The target here is the ribonuclease P protein component from a bacterium, part of the enzyme that trims precursor tRNAs. The binder is a nanobody, a single antibody domain of 122 residues that usually grips its target with three loops, CDR1 to CDR3. The structures are computer models, and every verdict on binding is a prediction drawn from them, not a measurement.

Target sequence: MLPKAKRLNLSKDFKFVASGVKINTHNFKVMYKFKGEEEPLVGVAISKQNFKKAVDRNRAKRLCFEVLKKIYPSLKRGLNLVIMPRAQILQGSTDDLSLELGKINDIHKTD

Starting design: DVQLVESGGGSVQAGGSLRLSCAASGRTLSTYVMAWFRQAPGKEREFVVAILPKLGITSYADSVKGRFTISVDNAKDTVYLQMNSLKPEDTAVYYCAAIDSLSHRLRRPDYWGLGTQVTVSS

Here is the predicted structure of the unmutated complex.
Amino acid sequence: MLPKAKRLNLSKDFKFVASGVKINTHNFKVMYKFKGEEEPLVGVAISKQNFKKAVDRNRAKRLCFEVLKKIYPSLKRGLNLVIMPRAQILQGSTDDLSLELGKINDIHKTD
Amino acid sequence: DVQLVESGGGSVQAGGSLRLSCAASGRTLSTYVMAWFRQAPGKEREFVVAILPKLGITSYADSVKGRFTISVDNAKDTVYLQMNSLKPEDTAVYYCAAIDSLSHRLRRPDYWGLGTQVTVSS
Repeated sequence: MLPKAKRLNLSKDFKFVASGVKINTHNFKVMYKFKGEEEPLVGVAISKQNFKKAVDRNRAKRLCFEVLKKIYPSLKRGLNLVIMPRAQILQGSTDDLSLELGKINDIHKTD
Repeated sequence: DVQLVESGGGSVQAGGSLRLSCAASGRTLSTYVMAWFRQAPGKEREFVVAILPKLGITSYADSVKGRFTISVDNAKDTVYLQMNSLKPEDTAVYYCAAIDSLSHRLRRPDYWGLGTQVTVSS
């Protein structure tokens, strides 16, 4: 699990991130915006429309944070990132989902 | 656009090893997820493994985990598949592939090589 220091406070920061770049991928809606040169901050927004059972929302959230933990070392400084999973991620693997987010060149360090 | 050329296929006894190579055109490794698929006679093409060369993130099909290893040599623009503990059911044409679209599933490549035959005899 990622430390709280690396996580966005969505109630405070969601509006800022949502005003940035939006990208749709197969398993995610991705939003990001850069601010300063601080360590990256990441968050997961779960849609009750996509995940009607609480157990599924909790599982989706855990899976998303596992994915974020795996890619976190490659994220650019100053990044504020929110991912919104689609329902199908419950059938996916952490590795495949990490590859998917890894292809978003603008959020990852070069070299 | 993207050119992918496989080599290293051949015949080997069960339990043996082979190493496949995929030579990729210029910027392919820096831009795409690279993958190996295989197709046995009379079957659909199936996913084997993928790697994002930029980050080193990999994903293996369950049937090959622990036996196959994907790697890259960015200086040579080449992707490798080391296949150990080979079984007769690994017999197939192996295809190198590149996956570029964020909106597509990772198991739907955009570009394919011509393939290289691997035959594993008991």

Residues are counted straight along each chain, not by an antibody numbering scheme. In the starting model, the nanobody sits mainly on target helix residues from D95 to K103. From CDR2, L52 rests on G102, L55 reaches S74, G102 and H108, and I57 covers S98 and L99. S59 sits against D95 and hydrogen-bonds to D96. From CDR1, V33 lies on K103. In CDR3, D100 and S101 hydrogen-bond to K103 through their backbones, L102 leans on K103, R105 on H26, and L106 on D96 and L99, while R107 forms a salt bridge with D96.

Each step below alters the reference, meaning the best design so far. A change is kept only if the result is predicted to beat it.

Step 1: L52V

This step trims a CDR2 leucine to valine, and the computed result is level with the reference, which stays as it was. L52 rests on the target's G102. V52 keeps that contact and also meets L99. Both side chains are greasy and differ little in size, which probably explains why so little changes.

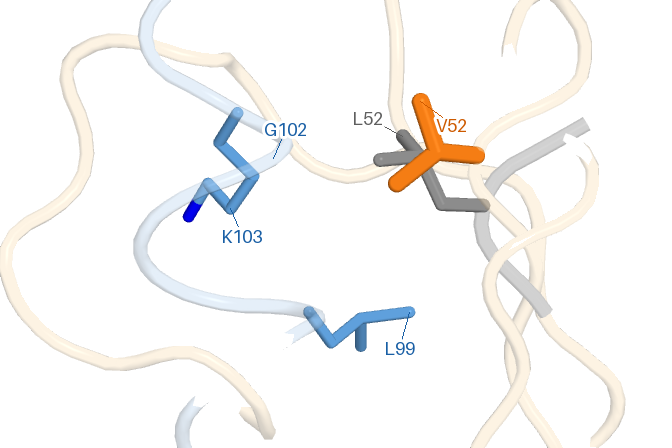
L52V with the old side chain in gray, the new one in orange and target residues L99, G102 and K103 in blue. Dashes in these pictures mark polar contacts in a single prediction; some don't hold up in repeat predictions, and the text doesn't count them.

Step 2: S59D

Here a small polar serine near the end of CDR2 becomes aspartate, a predicted loss, so the reference keeps S59. The serine sits against D95 and hydrogen-bonds to D96, both on the target. The model gives no trustworthy placement for D59, so its contacts can't be read. A likely problem is charge: the change puts a negative group beside two others.

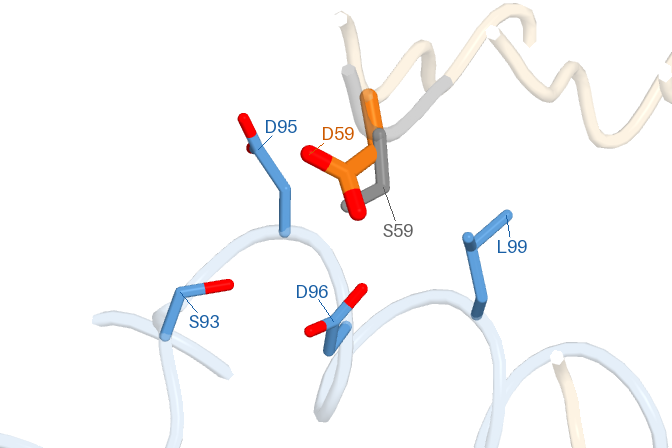
S59D beside target residues S93, D95, D96 and L99.

Step 3: I57V/S59A/D100Y

Two CDR2 changes and one in CDR3 arrive together, and the trio is computed to be strongly unfavorable. The reference is unchanged. It has I57 on S98 and L99, S59 at D95 and D96, and D100 hydrogen-bonded to K103 through its backbone. None of the three replacements is reliably placed. Alanine can't replace serine's side-chain hydrogen bond, which may contribute, but the step can't say which change does the harm.

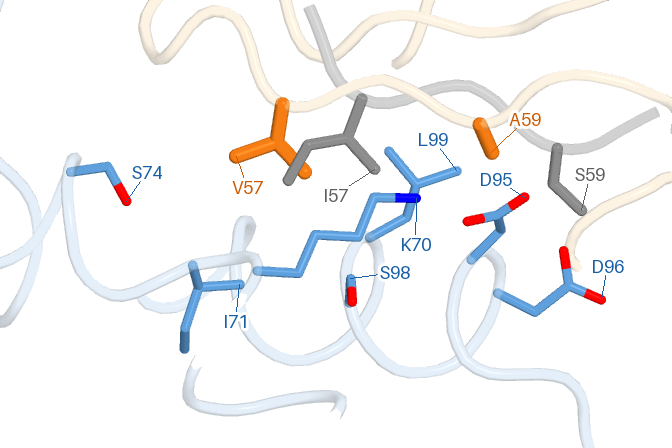
I57V and S59A near target residues K70, I71, S74, D95, D96, S98 and L99.

Step 4: L52D/L55V/I57T

This step alters three greasy CDR2 residues at once: one becomes acidic, one shorter and one polar. It is expected to be a far weaker binder, and none of it is carried forward. The originals cover G102 (L52), S74, G102 and H108 (L55), and S98 and L99 (I57). The new side chains have no dependable positions in the model. Loss of greasy surface is a reasonable suspect, though the blame can't be divided.

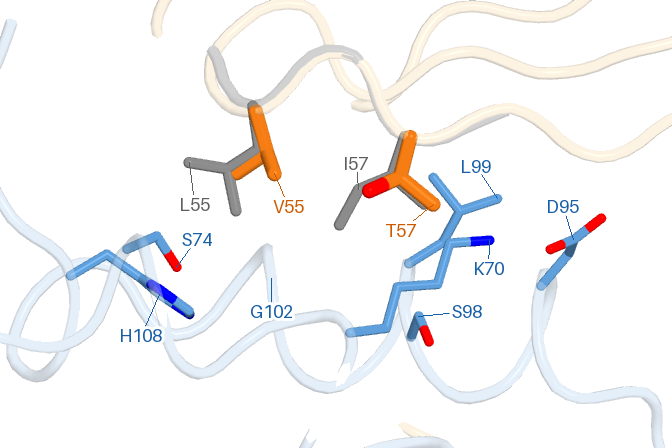
L55V and I57T laid onto the earlier design's pose, with target residues K70, S74, D95, S98, L99, G102 and H108.

Step 5: I99F

A CDR3 isoleucine becomes the larger, aromatic phenylalanine, with no predicted gain or loss worth the name. The reference keeps I99. That residue only grazes the target's K103, and F99 makes no lasting contact at all. With so little resting on this side chain, a flat result is unsurprising.

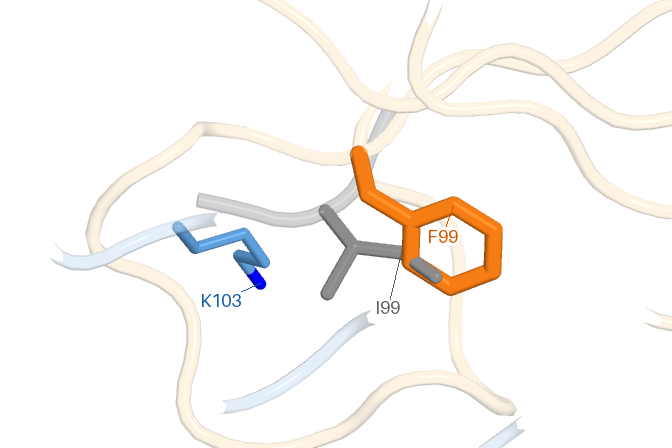
I99F near target residue K103.

Step 6: K54F

This CDR2 change replaces a charged lysine with an aromatic phenylalanine. It is computed to be unfavorable, so K54 stays. The lysine makes only light contact with N105 and K109 on the target, and the model doesn't settle where F54 goes. One plausible reading is that this polar edge suits a side chain able to hydrogen-bond, which phenylalanine's can't do.

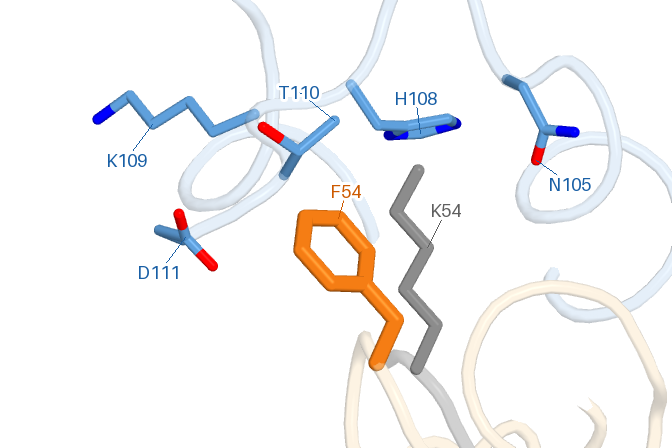
K54F near target residues N105, H108, K109, T110 and D111.

Step 7: T31R/V33I/K54R

Two changes in CDR1 and one in CDR2 come together here, and the set is a predicted gain. All three enter the reference. T31 had no lasting contact, whereas R31 hydrogen-bonds to K103 through its backbone. Residue 33 moves from K103 to L99 as it grows from valine to isoleucine. R54 lightly touches G102, N105, H108, K109 and T110, a wider spread than K54 had. Elsewhere, the binder's D100 gains a salt bridge with K103. Arginine's greater reach may help at 54, but the credit belongs to the set.

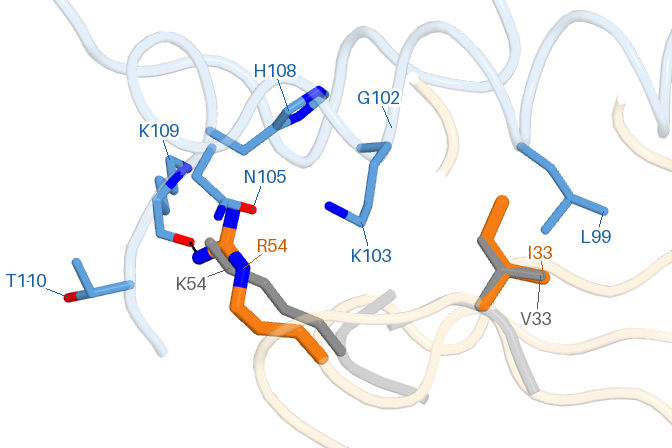
K54R and V33I near target residues L99, G102, K103, N105, H108, K109 and T110.

Step 8: L52D

The acidic change at CDR2 position 52 returns, this time alone, and is expected to be a weaker binder. The reference keeps L52, which now rests on both G102 and K103. D52 only brushes L99 and G102. L55 also loses S74, and D100 loses its salt bridge with K103. A charged side chain probably makes a poor substitute for a greasy one here, even with a lysine nearby.

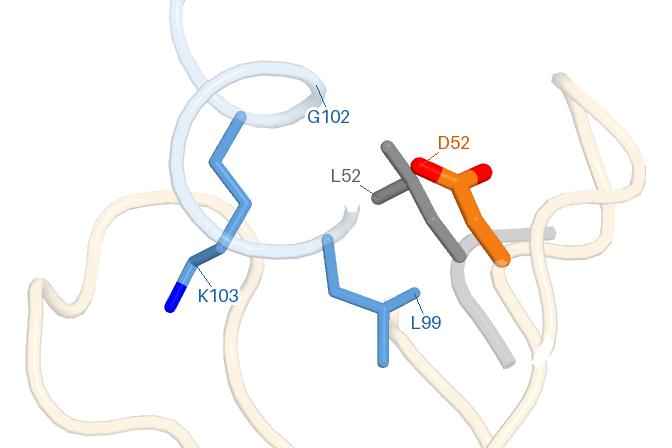
L52D near target residues L99, G102 and K103.

Step 9: S59Q

Serine 59 in CDR2 becomes glutamine, which is still polar and uncharged but much longer. This is a large predicted loss, and S59 remains. In the reference, the serine touches D95 and hydrogen-bonds to D96. Q59 has no placement worth trusting. Since glutamine can also hydrogen-bond, its extra size is the likelier trouble.

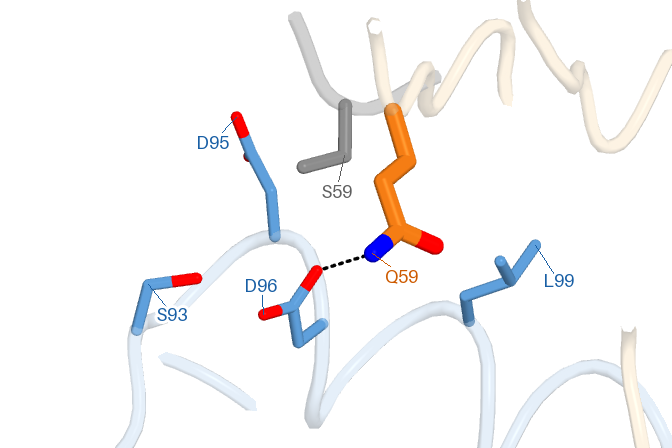
S59Q beside target residues S93, D95, D96 and L99.

Step 10: S101N

A CDR3 serine becomes asparagine, and the change is computed to be favorable, so N101 joins the reference. The contacts don't explain why. In the current reference S101 has no lasting contact with the target, and N101 has none either.

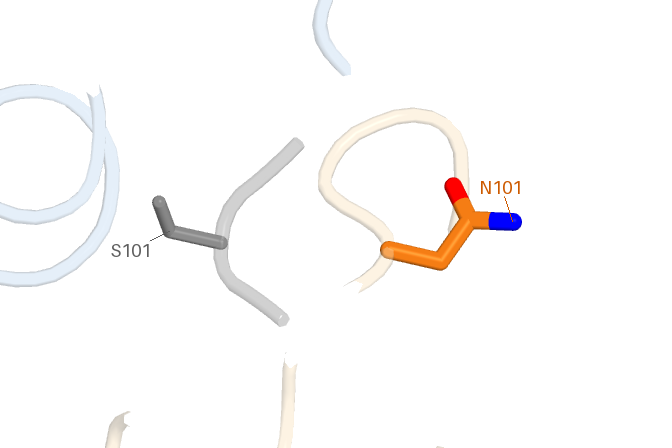
S101N with the old binder laid onto the new pose; no target residue is close enough to be drawn.

Step 11: D100L

This swaps an acidic CDR3 residue for a greasy one of similar size, and the result is a predicted loss. D100 is retained. In the reference it forms a salt bridge with the target's K103, while L100 only skims that lysine. Nearby, L102 gives up its contact with E100. Leucine has no charge to offer K103, which is probably a good part of the cost.

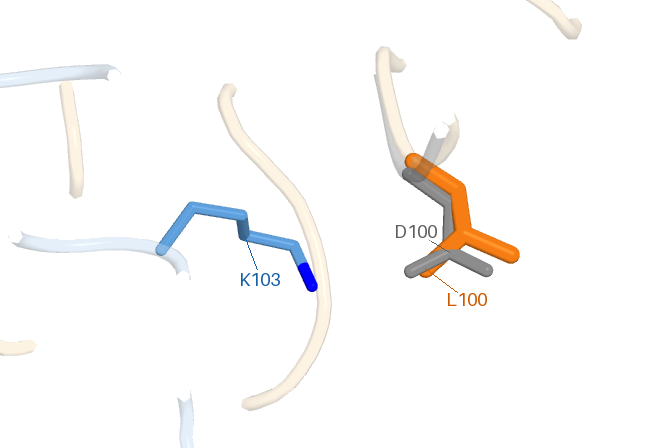
D100L near target residue K103.

Step 12: L106V

A CDR3 leucine is shortened to valine, and the variant is expected to be a stronger binder. V106 enters the reference. This happens despite a smaller footprint: L106 lies against D96, L99 and E100, but V106 keeps only D96. The contact list would suggest the opposite result, so the reason remains open.

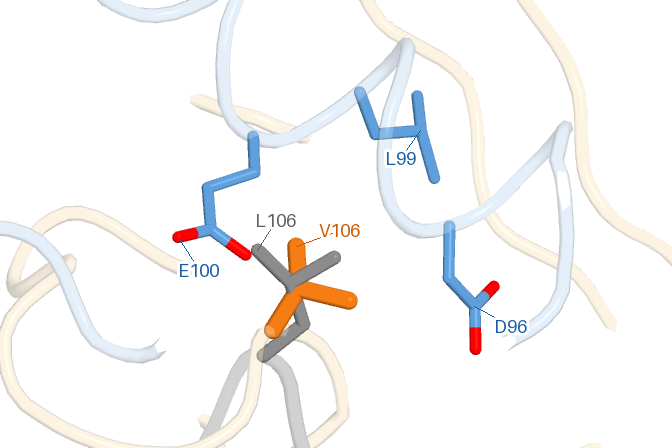
L106V near target residues D96, L99 and E100.

Step 13: S59H

Position 59 in CDR2 is tried again, now with histidine, and the change is computed to be strongly unfavorable. The reference still carries S59. Unusually, the local contacts survive: H59 touches D95 and D96 and hydrogen-bonds to D96. The one listed loss is in CDR3, where L102 no longer rests on E100. Histidine's bulk may be the difficulty, but the contacts alone don't account for so large a drop.

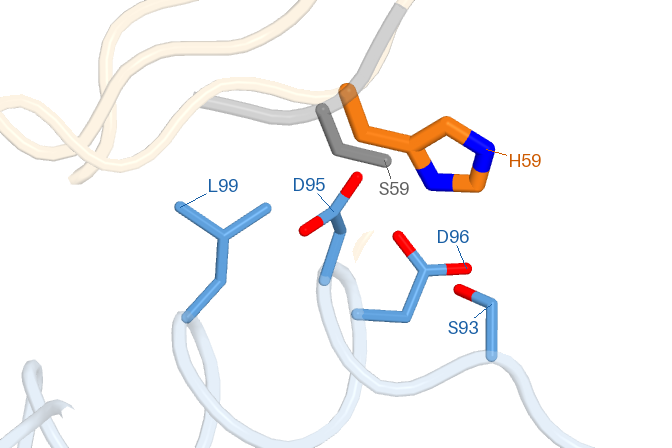
S59H beside target residues S93, D95, D96 and L99.

Step 14: L55V

This step shortens a CDR2 leucine to valine, and a large predicted loss follows. L55 stays. The leucine spans S74, G102 and H108, and V55 holds only H108. There are new contacts, from I57 to I71 and from the backbones of T58 and N101 to K70 and K103. Against them, R31 loses its backbone hydrogen bond to K103, D100 its salt bridge there, and L102 its contact with T25. Valine is probably too short to cover the same ground.

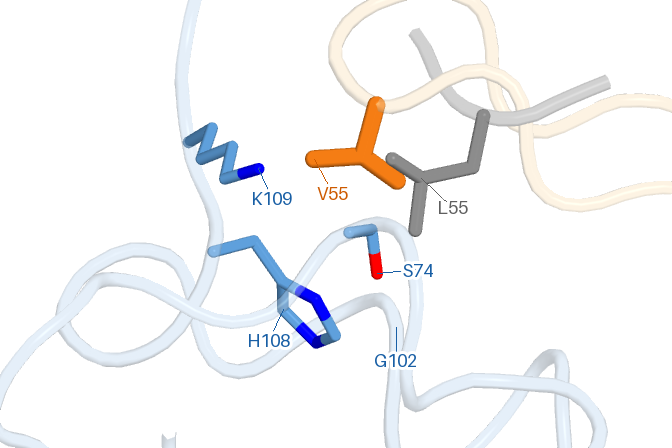
L55V near target residues S74, G102, H108 and K109.

Step 15: Y32L/I33T/L102I

Two CDR1 changes join one in CDR3, and the combination is expected to be a much weaker binder. Nothing carries over. Y32 only grazed K103, and L32 doesn't reach the target. T33 hydrogen-bonds to K103 but gives up L99, which I33 had covered. L102 touches T25, E100, K103 and I104 and pairs backbone to backbone with H26; I102 keeps none of this. K103 also loses its links to R31 and D100. Less greasy contact may be part of the cause, but the changes can't be separated.

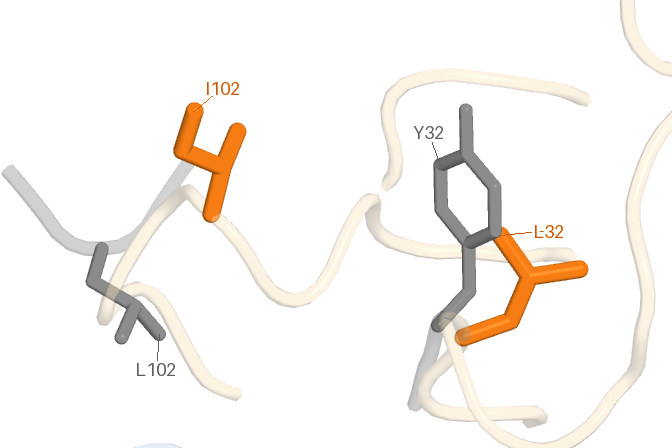
L102I and Y32L with the old binder laid onto the new pose; no target residue is close enough to be drawn.

Step 16: H104I

A CDR3 histidine becomes isoleucine, and this is computed to be strongly unfavorable, so H104 stays. At the site itself almost nothing changes, because both side chains only brush the target's H26. The listed losses are nearby: L102 leaves E100, and V106 leaves D96. Why this change should disturb them isn't clear from the contacts.

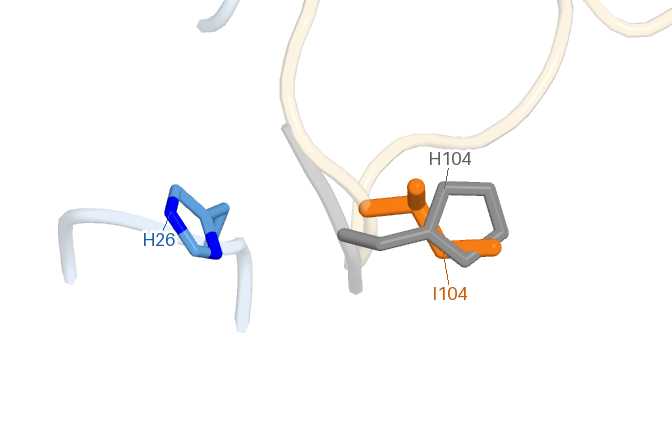
H104I near target residue H26.

Step 17: R31Y/I99F/L102I

One CDR1 change and two in CDR3 make up this step, another large predicted loss. The reference stands. Y31 merely grazes K103, where R31 had a backbone hydrogen bond. F99 touches K103 as faintly as I99 did. I102 covers L99, E100 and K103 but loses T25, I104 and the backbone pairing with H26. D100 trades its salt bridge with K103 for a backbone hydrogen bond, while R105 leaves H26 and V106 leaves D96. Losing a charge pairing may hurt, but no single change can be blamed.

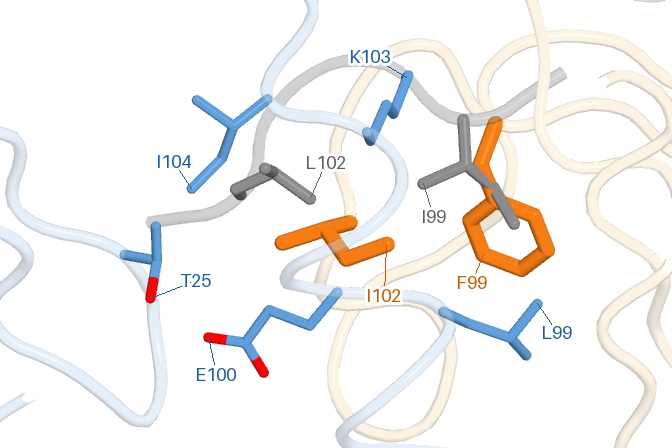
L102I and I99F near target residues T25, L99, E100, K103 and I104.

Step 18: L52A/R54H/R105K

Two CDR2 residues and one in CDR3 get smaller, and together they are expected to make a far weaker binder. All three originals remain. A52 just touches L99, where L52 covered G102 and K103. R54 hydrogen-bonds to N105 and to the backbone of K109 and rests on H108; H54 keeps only one hydrogen bond, to the backbone of G102. K105 still meets H26. R31 and D100 lose their links to K103, and L102 loses T25. The smaller side chains at 52 and 54 probably cover too little, though their shares are unknown.

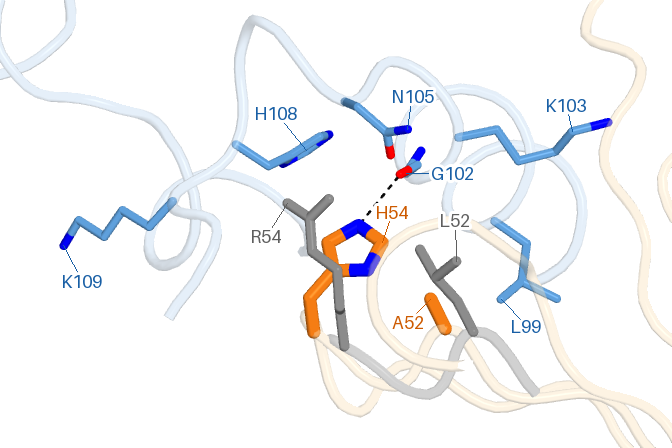
R54H and L52A near target residues L99, G102, K103, N105, H108 and K109.

Step 19: L52R

The CDR2 leucine at 52 becomes a long, positively charged arginine, a large predicted loss, and L52 stays. The leucine rests on G102 and K103, while R52 can't be placed with any assurance. Putting a positive charge near the target's K103 is a likely part of the problem.

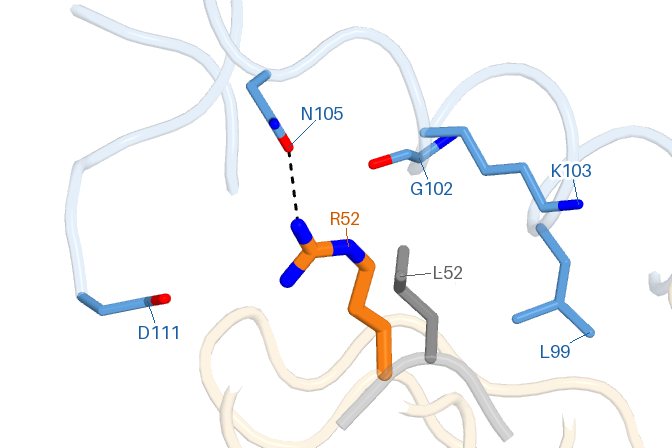
L52R near target residues L99, G102, K103, N105 and D111.

The final design

The last reference is the overall best. It carries T31R, V33I, K54R, S101N and L106V, and is predicted to be far better than the start, with moderate confidence in its modeled interface.

Final design: DVQLVESGGGSVQAGGSLRLSCAASGRTLSRYIMAWFRQAPGKEREFVVAILPRLGITSYADSVKGRFTISVDNAKDTVYLQMNSLKPEDTAVYYCAAIDNLSHRVRRPDYWGLGTQVTVSS

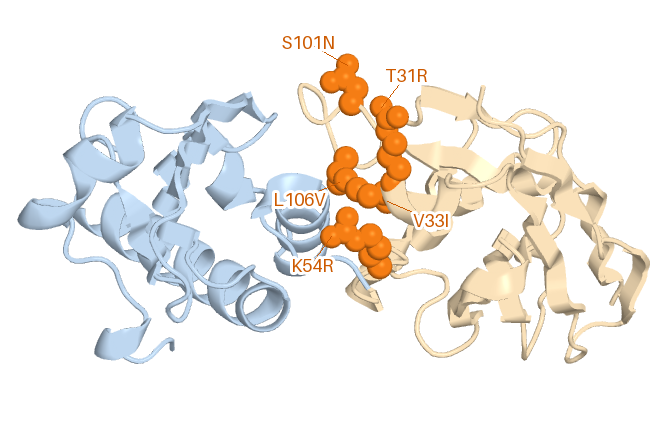
The whole final complex, with the target in pale blue, the binder in pale orange and the side chains that differ from the start as orange spheres.

What this target wants from a binder

The predictions favor a greasy CDR2 face against the target's helix residues S98, L99 and G102. Position 55 wants a full leucine, since valine alone brings a large predicted loss. Position 52 also suits a greasy side chain: valine matched leucine in the starting design, while aspartate and arginine each lost on their own. I57 fits the same pattern, but it was only changed alongside other residues.

Position 59 wants to stay a small serine beside D95 and D96. Aspartate, glutamine and histidine all lose there, so neither added negative charge nor added bulk is favored. Alanine was tried only within a losing trio.

The target's K103 favors an acidic partner, and D100 fills that role better than leucine. Around N105, H108 and K109, the predictions lean toward a long, polar side chain at 54. Arginine there came in with two CDR1 changes, so its own share is unknown, but phenylalanine lost when tested alone.

In CDR3, L102 is best left alone, with the caveat that isoleucine was tried there only in combinations. H104 is also worth keeping, although its contacts don't show why. N101 and V106 are each favored on their own, again without a clear reason in the contacts. A short contact list is therefore no proof that a position is unimportant.